The target was SixA, a phosphohistidine phosphatase from Idiomarina, or possibly one domain of it.

Target sequence: MKLYIMRHGEANYPHGSYSDRERRLTTNGEREVVTTATWLIDKQPKVDCVYVSPYLRAQQTASILLSHLKTGQRQDCDDITPDGHAASVVSWLAAEIQEHNFESVVLVSHMPLVSYLVHELDASVQPPIFPTAGIAVVDFSPETLRGKFQQLLIAERCAG

Its site was made mostly of loops. A basic cluster of Arg7, His8, Arg23 and Arg57 was accompanied by Tyr13 and Pro14, a turn running from Pro82 to Gly84, and a largely nonpolar surface formed by Met111, Pro112, Tyr116, Pro127, Ile129 and Pro131.

The starting minibinder, with 85 residues: MSPEELIELLKSILFDIFENPEVFKKFKKMLISILKGEFAGIDAEEQVEEIEELYNEFRNSGGEKVEEFKKKFKELIEKFEKLAQ

In silico complex, binder last:
């Protein structure tokens, strides 16, 4: 099945007047996410589910993504915050995919977790560095808890 | 990757883990690997310690020192470029 691992778009910097969980996408972050969403719909016209971190910047990223997809489901996931554990995430994701017979899924999460998820799935790949709105493509086998890393799309850099 | 692109990428990651100091420990190994790949001949472990000190000063300010952090971080990465072969 197709697993897409996406880092949220560019967000405002940390500031003492609001918590980190409340940091919003920048205007550039919104554009980055539109670019990635446009690429994704061309490659994967149907996405069965989008799992998303509860952090506002991830929530905004998923909202933009789903406005382009028009057909996906959305589920909040407290386990894909920046401090998430890659092996634990892979285990429950495999159970979710098998329970629903999902063929395509997107995770919207954060560095460094997204990088370690790729490595957890494919031990032959060093943890790749995700730019904001970057999306990794993995051919995932829920039965083995393993996959094959195919590529990491860099939103604005791939277009250039 | 251009130095400016690297600076922005690394800053964005450090901002992402602002409230998760234990996550910085996980990122530290990756950061050493990045610097070794981008800047031949530098002591990446030593330079990551400088980054960590600067980052902790920024975190301990609760984000109030963000402009100082941005400036010093840029200067530090630019220094790596001068030291590299």

All structures here were computed, and the effect of each sequence change was read from a prediction rather than measured. Every variant carried substitutions in the binder and was compared with the reference, the best design up to that point.

With Asp16→Tyr and Gly62→Ser, predicted affinity fell sharply. The binder's Asp16, on helix 1, had formed salt bridges with the target's Arg7, Arg23 and Arg57 and a hydrogen bond to His8, while Gly62 only grazed the target. The variant had no reliable bound structure. Putting a bulky, neutral ring where a carboxylate had met arginines seemed the likelier cause.

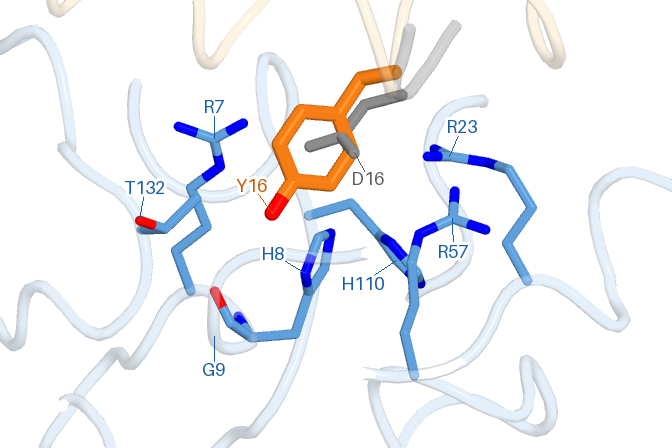
Asp16→Tyr overlaid on the reference pose near the target's Arg7, His8, Arg23 and Arg57, with the old side chain gray, the new one orange and target residues blue. In every panel, a dashed line is a polar contact in that particular model; the text counts only contacts that most of the models share.

Asp16→Ala with Lys26→Glu was computed to be strongly unfavorable, and the binder could not be placed with confidence. Alanine adds no bulk, so missing charge was a plausible problem. However, the charge was also reversed at position 26 in helix 2, where lysine had made a backbone hydrogen bond to the target's Tyr116.

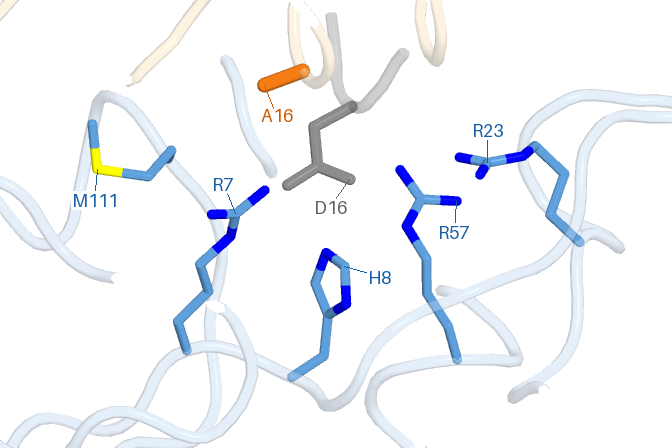
Asp16→Ala beside the target's Arg7, His8, Arg23 and Arg57.

The modelled interface deteriorated badly with Leu9→Phe, Ile13→Trp and Asp16→Ser, all on helix 1. Leu9 had rested on the target's Ile129 and Pro131, and Ile13 on Met111. Larger rings may have crowded that surface, and serine cannot form salt bridges, but no dependable complex emerged to distinguish these explanations.

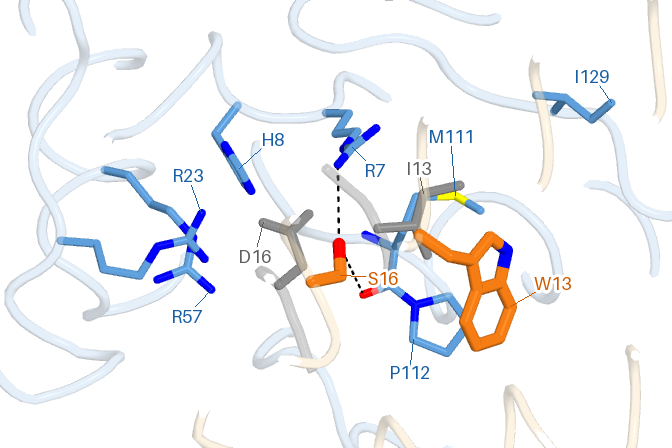
Asp16→Ser and Ile13→Trp with the target's Arg7, Arg23, Arg57, Met111 and Ile129.

Ser12→Met, Lys26→Glu and Phe58→Trp were together predicted to diminish binding greatly, leaving the binder's position uncertain. Ser12, a helical turn from Asp16, had hydrogen-bonded to the target's Arg7, and Phe58 in helix 3 had leaned on Pro14. Losing the hydroxyl, enlarging the ring or reversing the charge at position 26 could each have contributed.

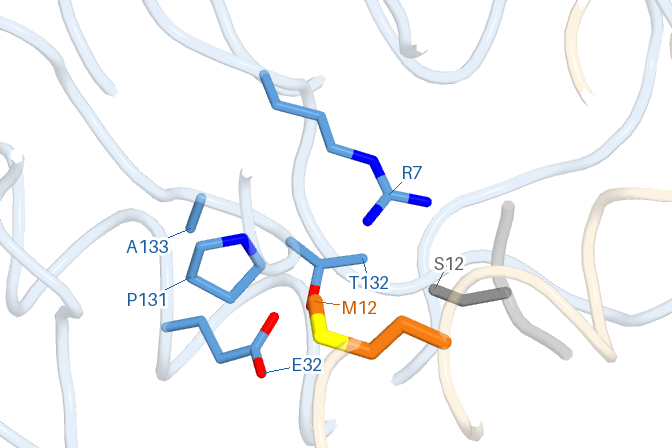
Ser12→Met overlaid on the reference pose near the target's Arg7, Pro131 and Thr132.

Phe18→Asp, Glu19→Asp and Asn20→Leu, in the loop after helix 1, lowered predicted affinity steeply and gave no credible docking. Phe18 had covered the target's Pro14, a nonpolar contact that suits aspartate poorly. Glu19 had hydrogen-bonded to the backbone of the target's Asp20 despite their like charges, and a shorter side chain might not reach. The binder's Asn20 had been marginal.

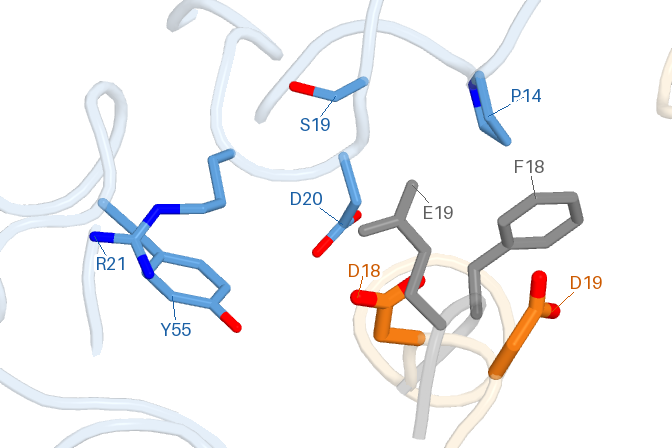
Phe18→Asp and Glu19→Asp near the target's Pro14, Ser19 and Asp20.

The combination of Ile13→Gln, Glu19→Asn and Phe58→Leu was computed to be highly unfavorable, with no trustworthy complex. Asparagine removed the like charge beside the target's Asp20. Any benefit may have been outweighed by its shorter reach, a polar glutamine facing Met111, or the loss of an aromatic ring against Pro14.

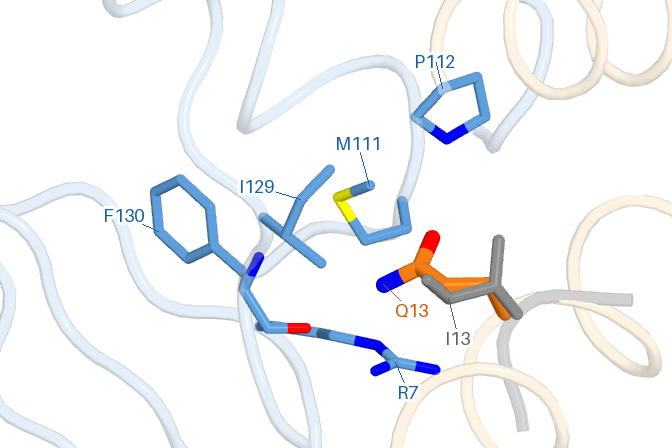
Ile13→Gln overlaid on the reference pose near the target's Met111, Pro112 and Ile129.

Glu5→Gln with Asp16→Met brought a large fall in predicted affinity, and the binding mode was unresolved. Glu5 had made no lasting contact with the target, so suspicion fell mainly on position 16. Methionine is flexible but offers arginines no countercharge.

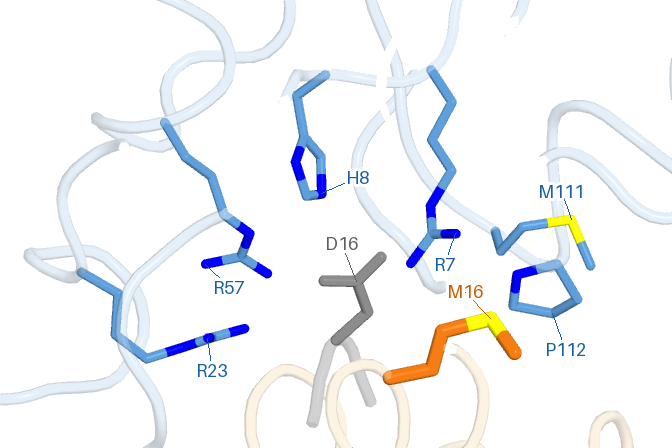
Asp16→Met overlaid on the reference pose among the target's Arg7, His8, Arg23 and Arg57.

Under Glu19→Met and Gly63→Asp, the modelled interface deteriorated severely and no convincing placement remained. Methionine gave up glutamate's hydrogen bond to the backbone of the target's Asp20. Gly63 had only brushed Pro14, but glycine permits backbone angles that other residues resist, so its own loop may also have been strained.

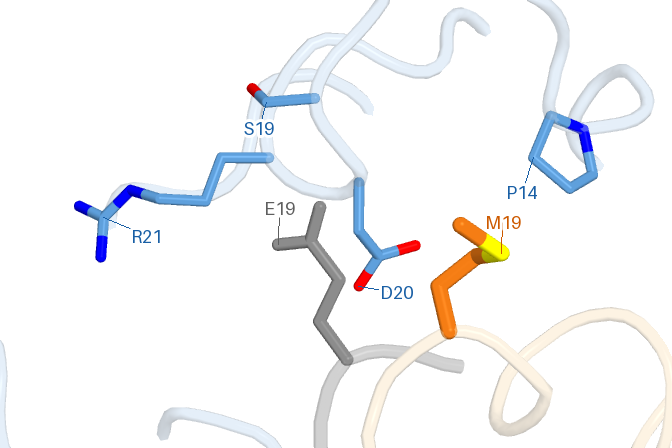
Glu19→Met beside the target's Pro14, Ser19 and Asp20.

Leu9→Lys, Asp16→Glu and Glu19→Asp were predicted to diminish binding drastically. Both acidic positions kept their charge but changed length, and lysine brought a charge to the spot facing the target's nonpolar Ile129 and Pro131. Without a reliable structure, these effects could not be separated.

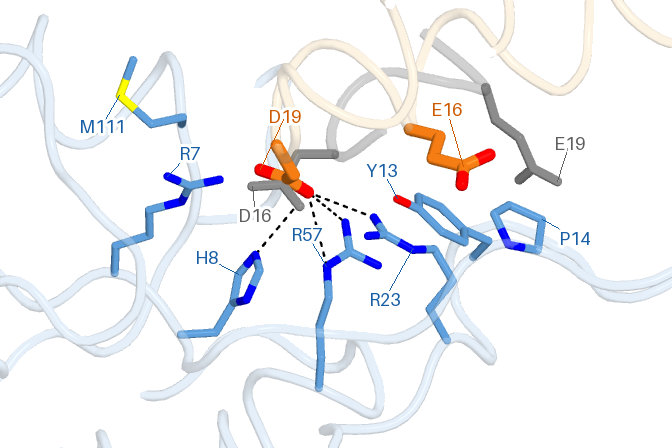
Asp16→Glu and Glu19→Asp with the target's Arg7, Pro14, Arg23 and Arg57.

With Phe15→Tyr and Val23→Ala, predicted affinity rose. Tyrosine preserved phenylalanine's packing on the target's Tyr13 and Pro14 and its backbone hydrogen bond to Arg23. In helix 2, alanine still met the target's Pro82 and Asp83 but lost valine's contact with Pro112. Alanine favors helices and may have fitted more easily, though the contacts did not explain the gain. This variant became the reference.

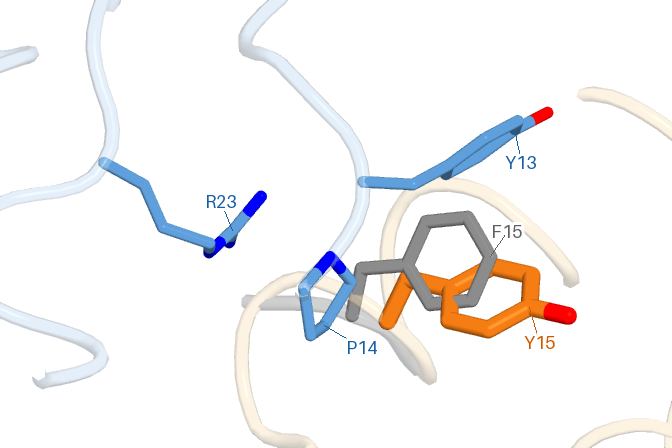
Phe15→Tyr against the target's Tyr13, Pro14 and Arg23.

Asp16→Glu with Lys70→Leu was computed to be very unfavorable. Glutamate kept the salt bridge to the target's Arg7 and the hydrogen bond to His8, but lost Arg23 and Arg57 and reached instead to His110 and the Met111 backbone. The extra methylene apparently carried the charge out of position. In helix 4, Leu70 lost lysine's faint contact, and new helix 2 contacts with the target's Tyr116, Gln126 and Pro127 did not compensate.

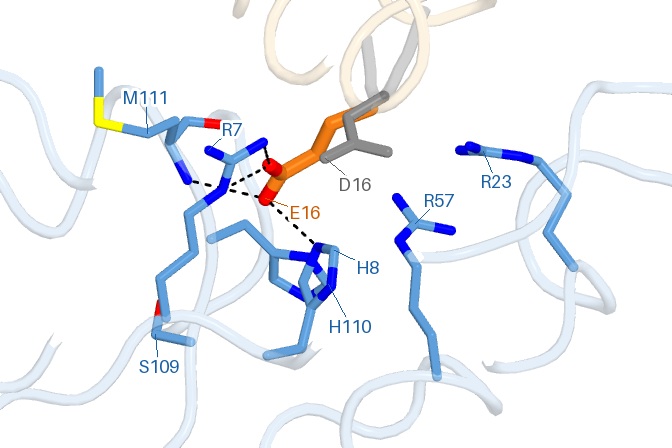
Asp16→Glu among the target's Arg7, His8, Arg23, Arg57, His110 and Met111.

Predicted affinity dropped a long way with Glu22→Val and Ala23→Leu. Valine lost glutamate's light touch on the target's Asp83, while leucine added Pro112 to alanine's contacts. Elsewhere, the binder's Phe27 left Pro112 and Asp16 lost its backbone hydrogen bond to Arg57, suggesting that the larger side chain had shifted the binder.

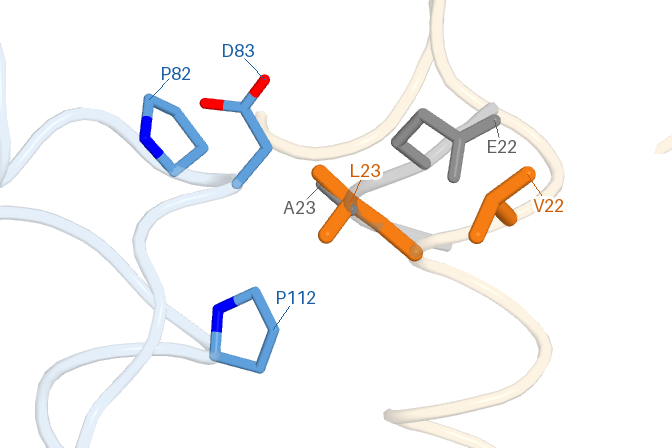
Ala23→Leu and Glu22→Val beside the target's Pro82, Asp83 and Pro112.

The modelled interface deteriorated heavily with Asp16→Ser and Glu22→Asn, and the complex could not be modelled with confidence. Glu22 had been peripheral, so the simplest reading was that a hydroxyl could not replace the carboxylate's salt bridges to the target's Arg7 and Arg23.

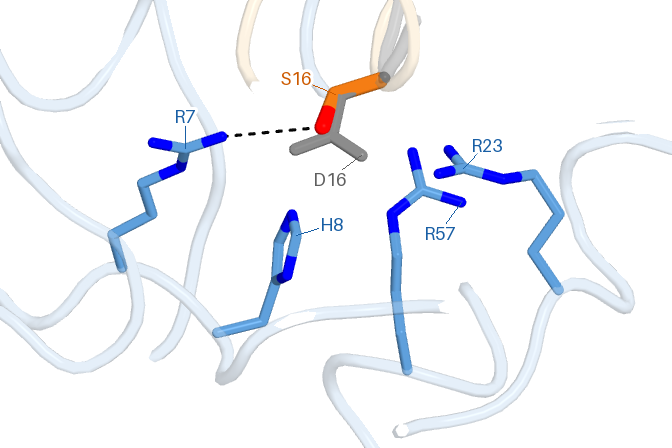
Asp16→Ser facing the target's Arg7, His8, Arg23 and Arg57.

Glu19→Val and Ala23→Gly were predicted to diminish binding. Valine lay against the target's Asp20 as glutamate had, but glycine lost alanine's hold on Pro82 and Asp83. The binder's Met30 gained Ile129, while the Phe27 contact with Pro112 and the Asp16 backbone bond to Arg57 disappeared. Alanine's methyl group may have helped seat helix 2.

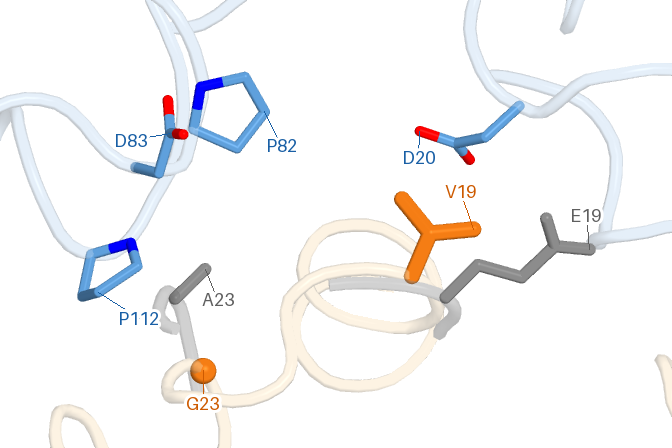
Glu19→Val and Ala23→Gly near the target's Asp20, Pro82, Asp83 and Pro112.

For Asp16→Glu, Met30→Phe and Gln85→Glu, predicted affinity plunged and the binder found no dependable position. Gln85 had no steady partner, whereas Met30 had nestled against the target's Met111, Ser115 and Tyr116. A rigid ring might fit poorly there, but the longer acid at position 16, shared with earlier losses, could have been enough.

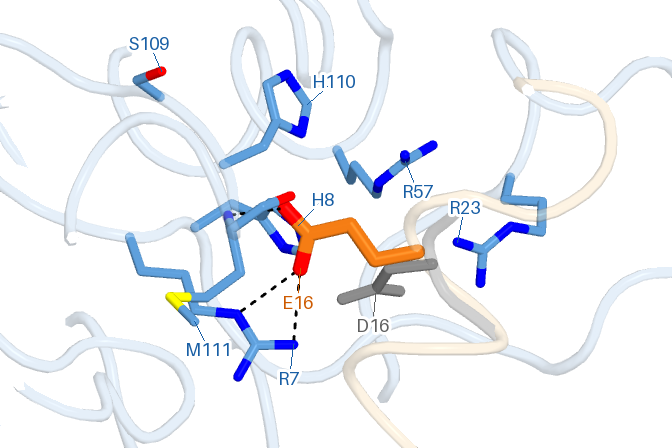
Asp16→Glu with the target's Arg7, His8, Arg23, Arg57 and His110.

Met30→Ile, Ser33→Leu and Ile34→Val, all in helix 2, improved the modelled interface. Isoleucine kept the target's Met111 and Tyr116, lost Ser115, and gained Pro112 and Pro127. Leu33 skimmed Gln126 and Pro127, where serine had made no steady contact, and Val34 stayed on Ile129. The aliphatic set probably matched this nonpolar surface better, although no member could be credited alone. All three were carried into the new reference.

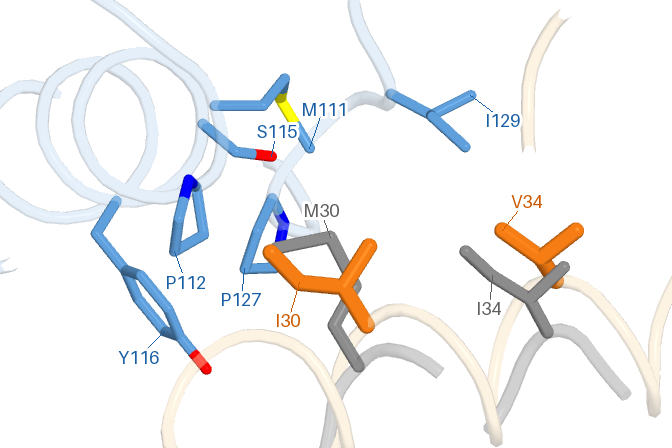
Met30→Ile and Ile34→Val against the target's Met111, Pro112, Tyr116, Pro127 and Ile129.

Glu19→Thr, Asn20→Gly and Lys26→Thr were computed to be markedly unfavorable. In this reference, Lys26 had hydrogen-bonded to the backbone of the target's Asp83 and Gly84. Threonine touched Pro112 and Tyr116 but made neither bond, presumably for lack of reach. Thr19 lost the hydrogen bond to the target's Asp20, and Gly20 loosened from Asp83. Despite new contacts along helix 2, the binder's Ile13, Tyr15 and Phe27 each lost a packing partner.

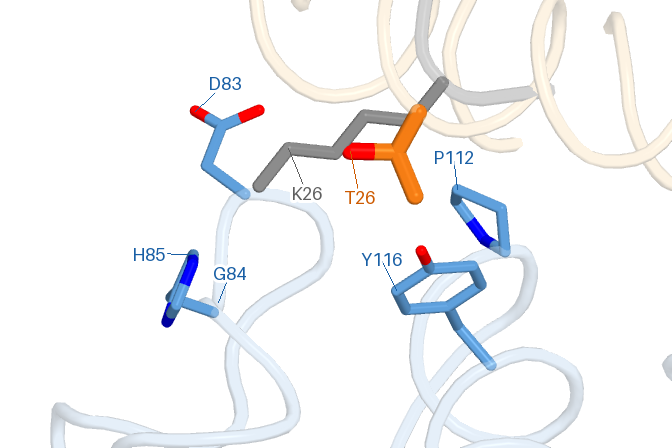
Lys26→Thr near the target's Asp83, Gly84, Pro112 and Tyr116.

Pro3→Leu with Asn20→Ser was predicted to boost binding. Neither residue at position 3 had a steady contact, and serine touched the target's Asp83 more lightly than asparagine had. The binder's Lys26 gained Pro112 and Ile30 gained Ser115, hinting that helix 2 had settled closer, but the substituted residues' own contacts offered no explanation. Both substitutions were kept.

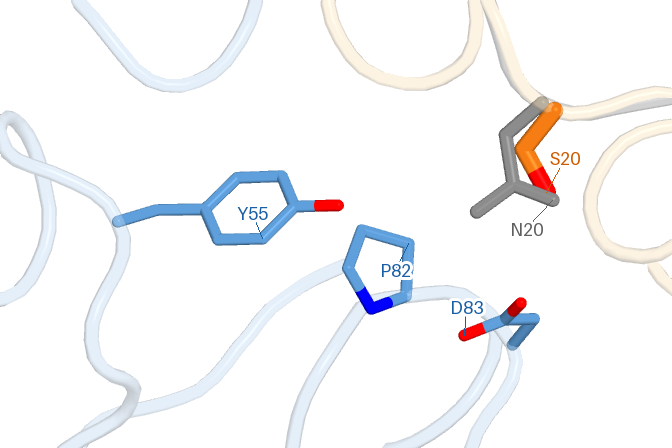
Asn20→Ser beside the target's Tyr55, Pro82 and Asp83.

That variant was the best overall, with a confidently modelled interface and a predicted affinity far above that of the start. It combined Pro3→Leu, Phe15→Tyr, Asn20→Ser, Val23→Ala, Met30→Ile, Ser33→Leu and Ile34→Val.

Final sequence: MSLEELIELLKSILYDIFESPEAFKKFKKILILVLKGEFAGIDAEEQVEEIEELYNEFRNSGGEKVEEFKKKFKELIEKFEKLAQ

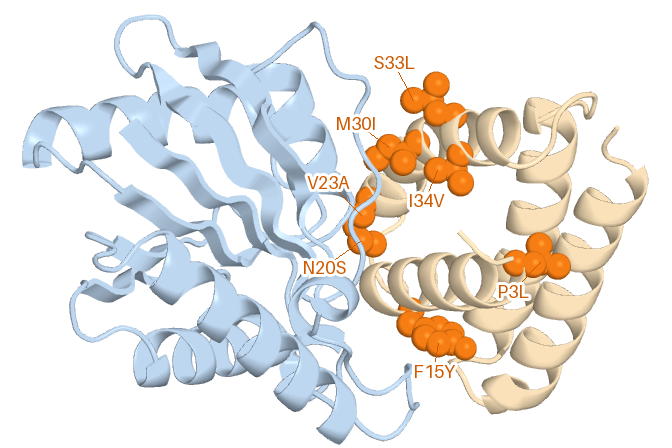
The final complex, with the target pale blue, the binder pale orange and side chains that differ from the start as orange spheres.

Above all, the predictions favored aspartate at binder position 16, pairing with the target's Arg7, Arg23 and Arg57, with Ser12 alongside to hydrogen-bond to Arg7. Every variant that replaced this aspartate, even with glutamate, suffered a large predicted loss, although each carried other substitutions too.

Around that anchor, the favored designs set aromatic rings at binder positions 15, 18 and 58 against the target's Pro14, and aliphatic side chains at 9, 13, 30 and 34, together with Phe27, on the surface around Met111 and Ile129. They had a small alanine at 23 and long polar residues, Glu19 and Lys26, that reached the target's backbone. The predictions argued against neutralizing or lengthening Asp16, shortening Glu19 or Lys26, placing leucine or glycine at 23, and putting polar groups or larger rings on the nonpolar contacts, with the caveat that none of these changes was tested alone.